The target is an acyl dehydratase from Ectothiorhodospira.

Target sequence: MAPVTTPYYLEDLSPGMCFETEATTMTEADIIRFGREFDPQPHHVDPEAARHTLFGGLVASGWHTIGVMTALAVRSGMPLAEGQIGVGVEGIRFAKPVRPGDRIRLHLKILEARPRESRPGWGVVRVQWTGINQHDEVVVELQPSVLVRARDGEIAR

Starting binder sequence: MMTKRELFEGEVPAGRTMLLLMASRSSGDPIEDFEYELIPQKNPNQALLKALNPETGYLATMFMELPDEDGGLPLHIKIKFERVDKKARRKKR

The predicted pose of the binder on its target:
Amino acid sequence: MAPVTTPYYLEDLSPGMCFETEATTMTEADIIRFGREFDPQPHHVDPEAARHTLFGGLVASGWHTIGVMTALAVRSGMPLAEGQIGVGVEGIRFAKPVRPGDRIRLHLKILEARPRESRPGWGVVRVQWTGINQHDEVVVELQPSVLVRARDGEIAR
Amino acid sequence: MMTKRELFEGEVPAGRTMLLLMASRSSGDPIEDFEYELIPQKNPNQALLKALNPETGYLATMFMELPDEDGGLPLHIKIKFERVDKKARRKKR
Repeated sequence: MAPVTTPYYLEDLSPGMCFETEATTMTEADIIRFGREFDPQPHHVDPEAARHTLFGGLVASGWHTIGVMTALAVRSGMPLAEGQIGVGVEGIRFAKPVRPGDRIRLHLKILEARPRESRPGWGVVRVQWTGINQHDEVVVELQPSVLVRARDGEIAR
Repeated sequence: MMTKRELFEGEVPAGRTMLLLMASRSSGDPIEDFEYELIPQKNPNQALLKALNPETGYLATMFMELPDEDGGLPLHIKIKFERVDKKARRKKR
């Protein structure tokens, strides 16, 4: 049974707040499945072919890792009232390869939270997402901006 | 042996796929309503990908850059979602 979490509203979020999730395993089967569907590079889909690339073996698509980080954010890291409505992403960096068996967790830090003048009742929250492996190394980082519902529309103006 | 340039060229099709999926999810518009365009860049290490729903004005753009001095990391990416008015839209053939 999924854990019950209290969703956040704009007024609950301020710069400097941090969140952290559990880790999830990046399995070889999942890496190949994602690659075949969305990013069919040899180094994402064929372990033998991957041995002859710059990576020296199978690696996950960076987009796969971002998808895993998104699931962690939505489910446990920073659940938002009304769900996540993305308005942009800054600074995506694929810092290190992600390999079969790696365990990925997500650290989130609020960088900015402000009312959105063009959409009363909502704010824009910019967040630093940092995907971290079992060796405490950064593998992927990005700065998504999302719309967040205000509890009171007059305050969010 | 694959070069960093060849890896970048392979990232553009994946970027298109992801941009269309994200645009559809973020807007709530059907994915088939988005018109995709790869916008030419003078710098061959840059790519600008555009997905526009001309009916709703929902615009998703992805700028991809392979930096020369980023220690061998393959990609910097920026993604933006916005709505544009009808006069800013361009008709596609």

Every structure and binding outcome here comes from computer prediction, and none has been measured in the laboratory.

The binder's Ala14, in its first helix, rests against the target's Asp39. Is predicted binding up, down or flat after Ala14Met?

Result: Down. The candidate has no reliable pose, so its contacts are unknown. Methionine may be too long for the space alanine occupies.

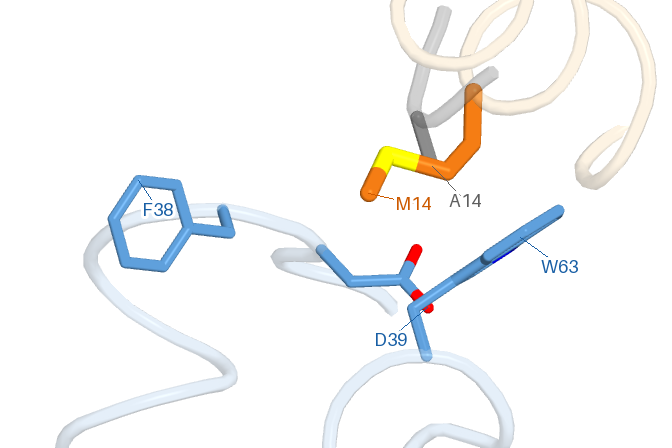
Ala14Met near the target's Phe38, Asp39 and Trp63, with the old side chain gray, the new one orange and target residues blue. In every panel, a dashed line is a polar contact in that particular model; the text goes by what most predictions agree on, which may be fewer bonds.

Ile79, in the binder's fourth strand, touches the target's Trp63 and Ile92 and forms a backbone hydrogen bond with its Val89. What is the predicted verdict on Ile79Phe?

Result: Unfavorable, with much weaker binding expected. Again the binder cannot be placed with confidence. A rigid ring probably fits poorly where branched isoleucine sat.

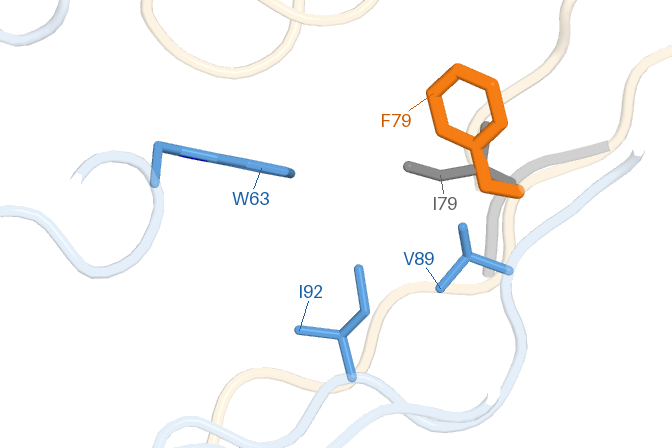
Ile79Phe laid onto the earlier pose, beside the target's Trp63, Val89 and Ile92.

The binder's helical Leu7 touches the target's Leu54 and Phe55, while its fourth-strand Ile77 touches the target's Trp63, Ile92 and Phe94. If we make Leu7Tyr and Ile77Ala together, do we lose predicted affinity?

Result: No, we gain a great deal, and both mutations are carried forward. Tyr7 lies against Phe55, and binder Met2 picks up the target's His43 and Leu54. Ala77 keeps the packing and backbone hydrogen bond with Ile92, but neither it nor binder Ile79 reaches Trp63. Aromatic packing or relief of crowding could explain the gain; this candidate cannot separate them.

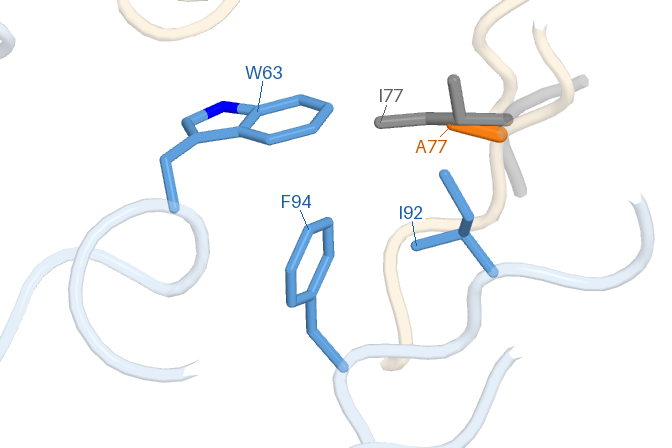
Ile77Ala beside the target's Trp63, Ile92 and Phe94.

Met62, in the binder's third strand, leans on the target's Trp63. Does Met62Leu help or harm predicted binding?

Result: It harms. Leucine still touches Trp63, so the contacts do not explain the loss. Flexible methionine may follow the ring's surface better.

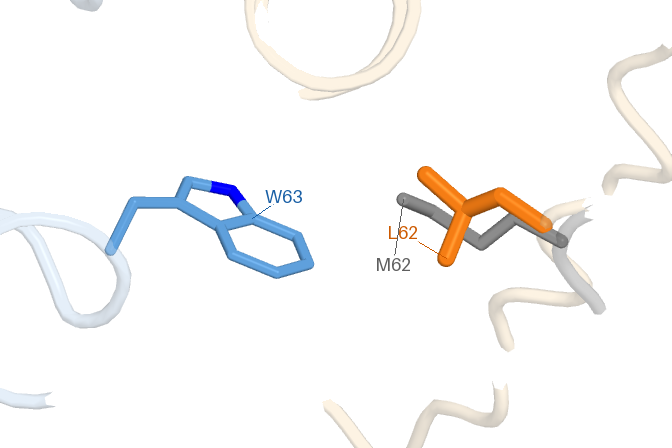
Met62Leu beside the target's Trp63.

The binder's Ala77 meets the target's Ile92 through packing and a backbone hydrogen bond. Would Ala77Leu be expected to bind any differently from the best design so far?

Result: Yes, far more weakly. Leucine adds the target's Trp63 and Phe94 and a backbone bond to its Gly91, and binder Ile79 regains Trp63. More contact need not mean a better fit: the extra bulk may strain the pairing of binder and target strands.

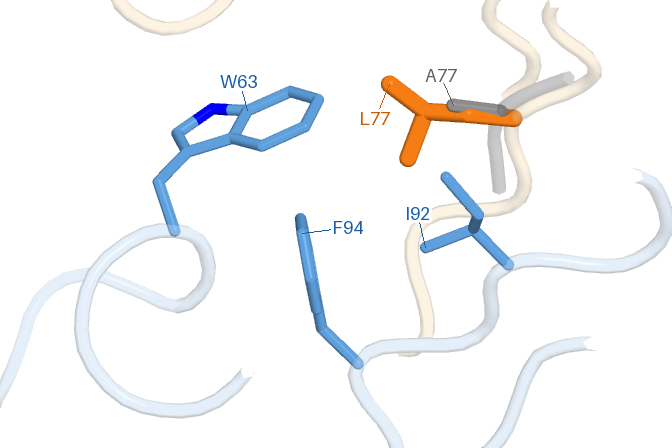
Ala77Leu beside the target's Trp63, Ile92 and Phe94.

The backbone of the binder's helical Gly10 hydrogen-bonds to the target's Gln41, and binder Ala77 sits against target Ile92. Is predicted binding up, down or flat after Gly10Ala with Ala77Ile?

Result: Sharply down. Ala10 keeps the Gln41 bond and Ile77 reaches Trp63 and Phe94, but binder Phe81 loses its backbone bond to target Val87. Crowding at position 77 would fit, although Ala10 may share the blame.

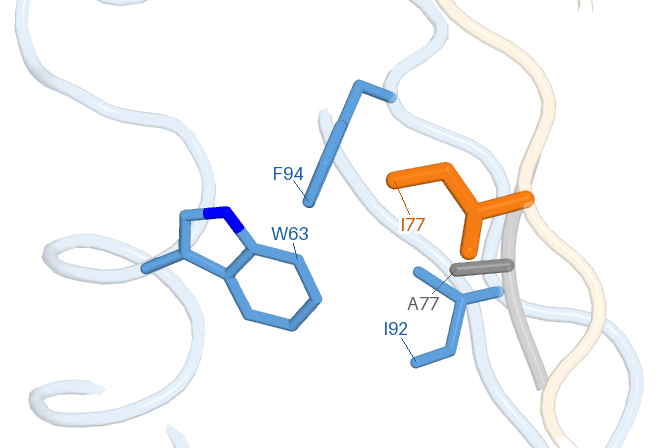
Ala77Ile beside the target's Trp63, Ile92 and Phe94.

Lys78, in the binder's fourth strand, lies against the target's Glu90. What is the predicted verdict on Lys78Asn?

Result: Favorable, with stronger binding expected, so Asn78 joins the best design so far. Asparagine hydrogen-bonds to the backbone of the target's Gly91, while binder Gly10 loses its bond to Gln41. A short polar side chain probably secures the strand pairing better than a long, mobile lysine.

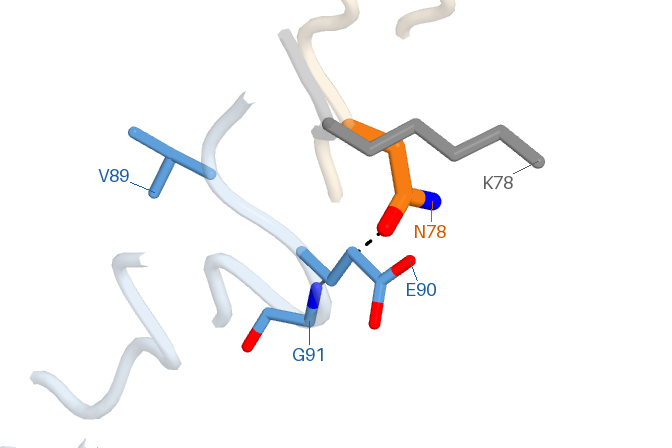
Lys78Asn beside the target's Val89, Glu90 and Gly91.

The binder's Ala14 still rests on the target's Asp39. If we make Ala14Glu, do we lose predicted affinity?

Result: Yes, it falls steeply, and no dependable pose emerges. Methionine also fared poorly here, suggesting limited room, and glutamate would add a negative charge next to Asp39.

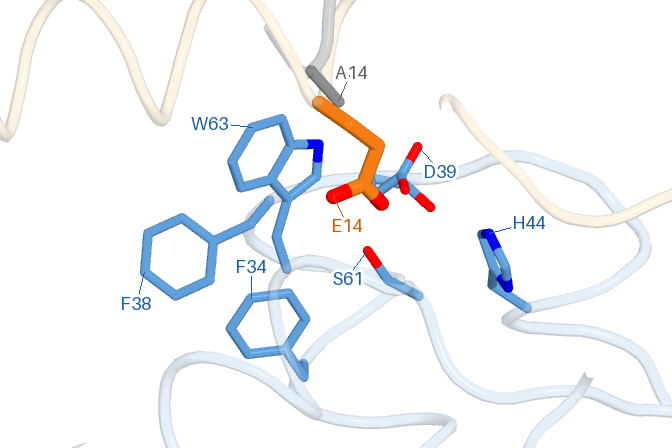
Ala14Glu laid onto the earlier pose, near the target's Phe38, Asp39, His44 and Trp63.

The binder's helical Glu11 hydrogen-bonds to the target's Gln41, close to its similarly charged Asp39. Binder loop residue Leu73 touches the target's Phe55, Phe94, Lys96 and Pro97 and pairs backbones with its Ala95. Does Glu11Arg with Leu73Met help or harm predicted binding?

Result: It harms, severely. Arg11 forms a salt bridge with Asp39 but gives up the Gln41 bond. Met73 retains only Phe55 and Pro97, and binder Met2 leaves target Leu54. These losses seem to outweigh the charge pairing, though neither mutation can be blamed alone.

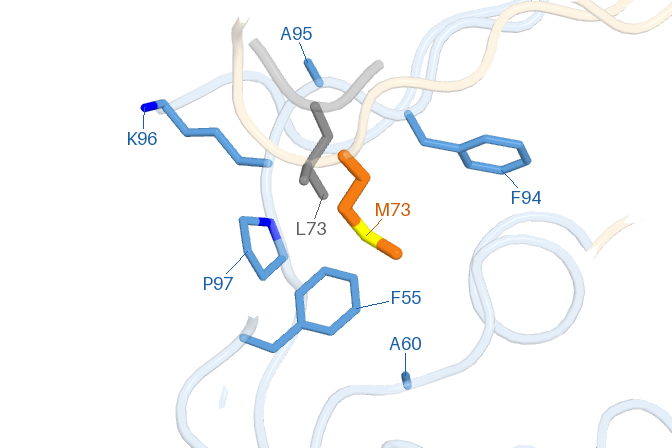
Leu73Met near the target's Phe55, Phe94, Ala95, Lys96 and Pro97.

The binder's Ala77 remains paired with the target's Ile92. Would Ala77Val be expected to bind any differently from the best design so far?

Result: Yes, much more weakly. Valine keeps the Ile92 contacts, and both it and binder Ile79 now touch target Trp63. Every larger residue tried here trails alanine, which suggests that the paired strands leave little room.

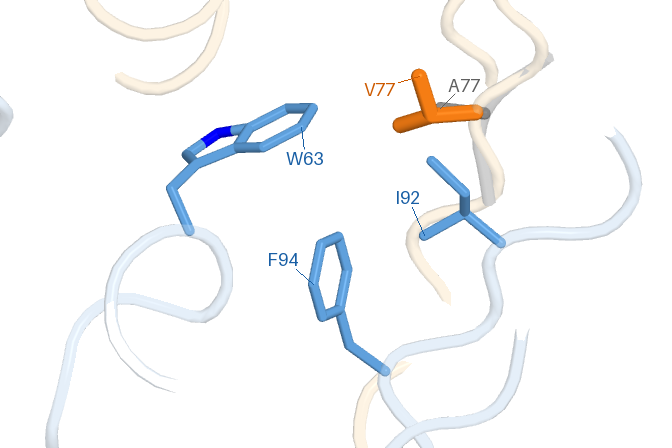
Ala77Val beside the target's Trp63, Ile92 and Phe94.

Glu69, in a binder loop, forms a salt bridge with the target's Arg93. Is predicted binding up, down or flat after Glu69Asp?

Result: Flat, so Glu69 stays. The shorter aspartate makes no lasting contact with the target. The bridge apparently contributes little, as is common for charge pairs exposed to water.

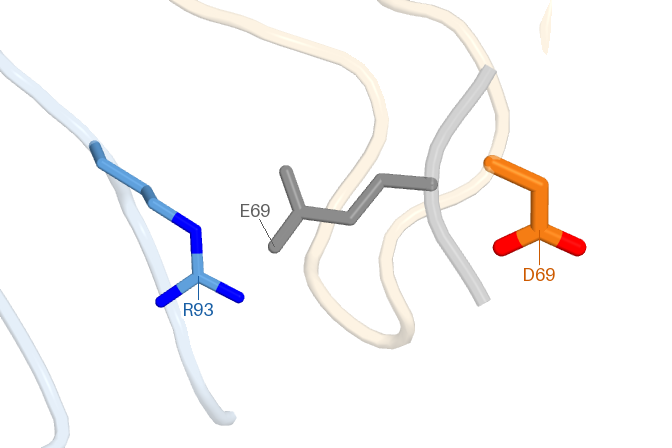
Glu69Asp near the target's Arg93.

Phe81, in the binder's fourth strand, covers the target's Ile85, Val87 and Gly88 and pairs backbones with Val87. What is the predicted verdict on Phe81His?

Result: Unfavorable, with far weaker binding expected. Histidine still touches Val87 and Gly88 but loses Ile85 and the backbone bond. Contacts gained elsewhere, with the target's Leu54 and Gln41, do not compensate. A smaller, polar ring probably suits this nonpolar patch less well.

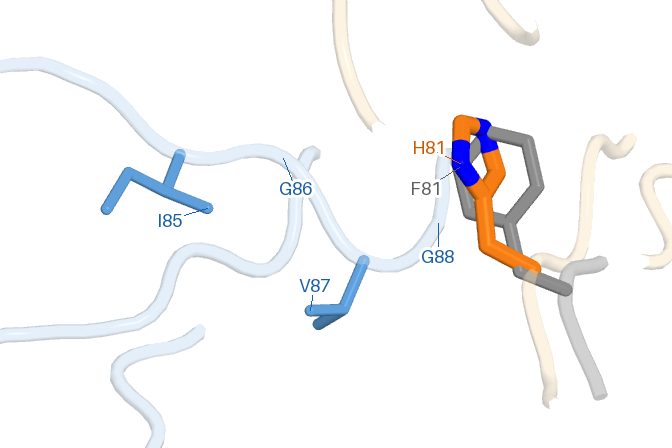
Phe81His beside the target's Ile85, Gly86, Val87 and Gly88.

The binder's Gly10 now only grazes the target's Asp39 and Gln41, while binder Glu11 bonds to Gln41 near Asp39. If we make Gly10Ser and Glu11Met, do we lose predicted affinity?

Result: Yes, a lot. Ser10 makes a backbone bond to Gln41, but Met11 loses its bond there and merely brushes the target's Trp63 and Phe94. Losing glutamate's hydrogen bond may cost more than removing its charge saves, though serine's share is unknown.

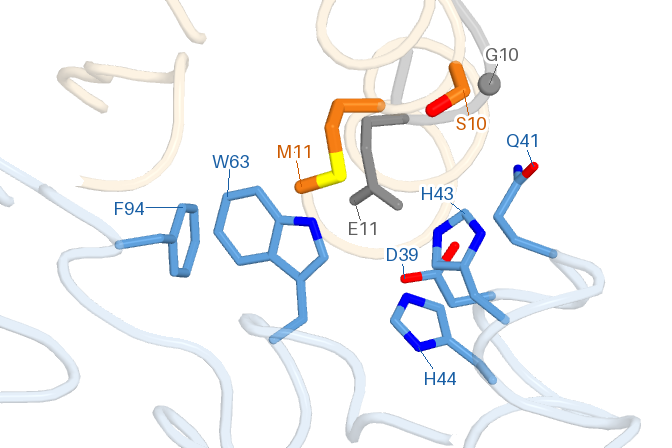
Gly10Ser and Glu11Met near the target's Asp39, Gln41, Trp63 and Phe94.

Pro74, in the loop leading into the binder's fourth strand, has no consistent contact with the target. Does Pro74Val help or harm predicted binding?

Result: It helps, and Val74 is kept. Valine packs against the target's Arg93 and Ala95. Binder Leu73 shifts from target Phe55 to Leu54, and binder Ile79 regains Trp63. Valine favors an extended backbone and may let this loop lie more snugly along the target.

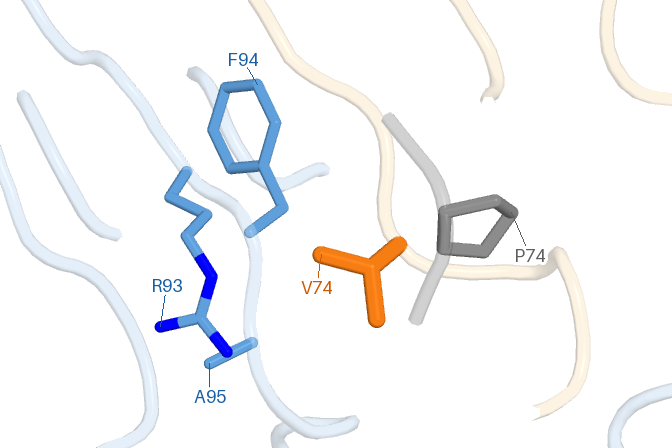
Pro74Val beside the target's Arg93, Phe94 and Ala95.

Arg25, in the binder's first helix, makes no lasting contact with the target. Would Arg25Gln be expected to bind any differently from the best design so far?

Result: No, essentially no differently, and Arg25 stays. Glutamine makes no lasting contact either, which probably explains the indifference.

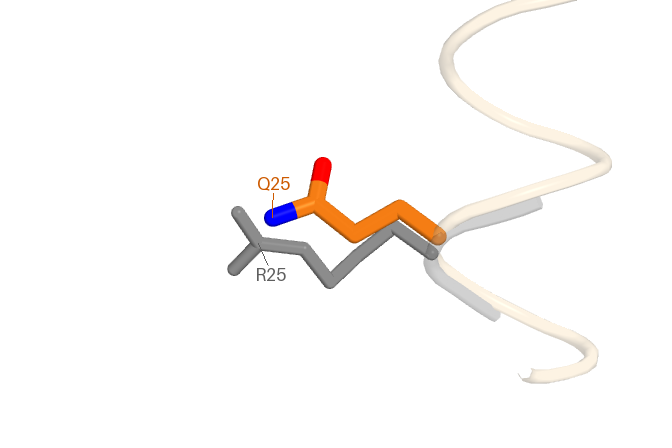
Arg25Gln, with no target residue close enough to be drawn.

Leu75, in a binder loop, packs against the target's Phe94 and forms a backbone hydrogen bond with it. Is predicted binding up, down or flat after Leu75Pro?

Result: Far down. Proline hardly touches Phe94, and the backbone bond disappears, as does binder Glu11's bond to target Gln41. Binder Val74 reaches Phe94 and binder Met22 reaches Trp63, without making up the loss. Proline lacks a backbone NH and restricts the chain's shape, which likely disrupts the pairing.

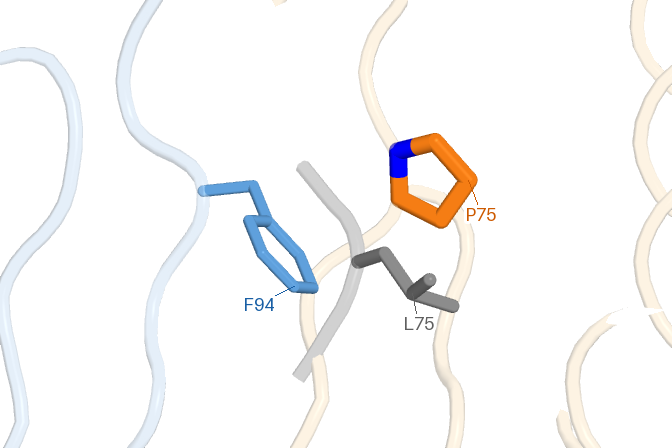
Leu75Pro beside the target's Phe94.

The best design overall carries Leu7Tyr, Pro74Val, Ile77Ala and Lys78Asn. Its interface is modelled with confidence, and it is predicted to bind far better than the starting binder.

Final binder sequence: MMTKREYFEGEVPAGRTMLLLMASRSSGDPIEDFEYELIPQKNPNQALLKALNPETGYLATMFMELPDEDGGLVLHANIKFERVDKKARRKKR

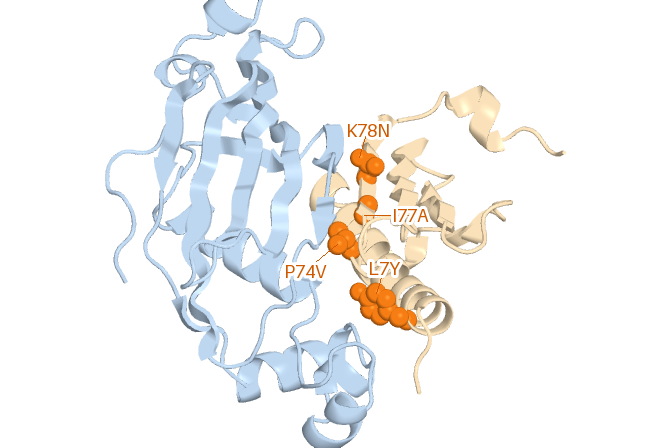
The final complex, with the target pale blue, the binder pale orange and the side chains that differ from the start as orange spheres.

The predictions favor a binder that runs alongside the target's stretch from Val87 to Phe94, pairing backbones through binder positions 75, 77, 79 and 81. They prefer leucine at 75 against Phe94, a small alanine at 77 against Ile92, isoleucine at 79 against Trp63 and Ile92, and a nonpolar ring at 81 over Ile85 to Gly88. Valine at 74 adds packing, and asparagine at 78 adds a hydrogen bond to the target's backbone.

Elsewhere, the favored binder keeps Ala14 small beside the target's Asp39 and places Met18 and Met62 against its Trp63, with Met18 and Leu21 covering its Phe38. Binder Tyr7 meets the target's His43 and Phe55, and binder Glu11 bonds to its Gln41 and His44, although neither position was varied alone.

The predictions argue against extra bulk at binder positions 14, 77 and 79, proline at 75, histidine at 81 and leucine at 62. Conservative changes at 25 and 69 matter little. On this target, close fit and intact backbone pairing appear to count for more than added contacts or salt bridges.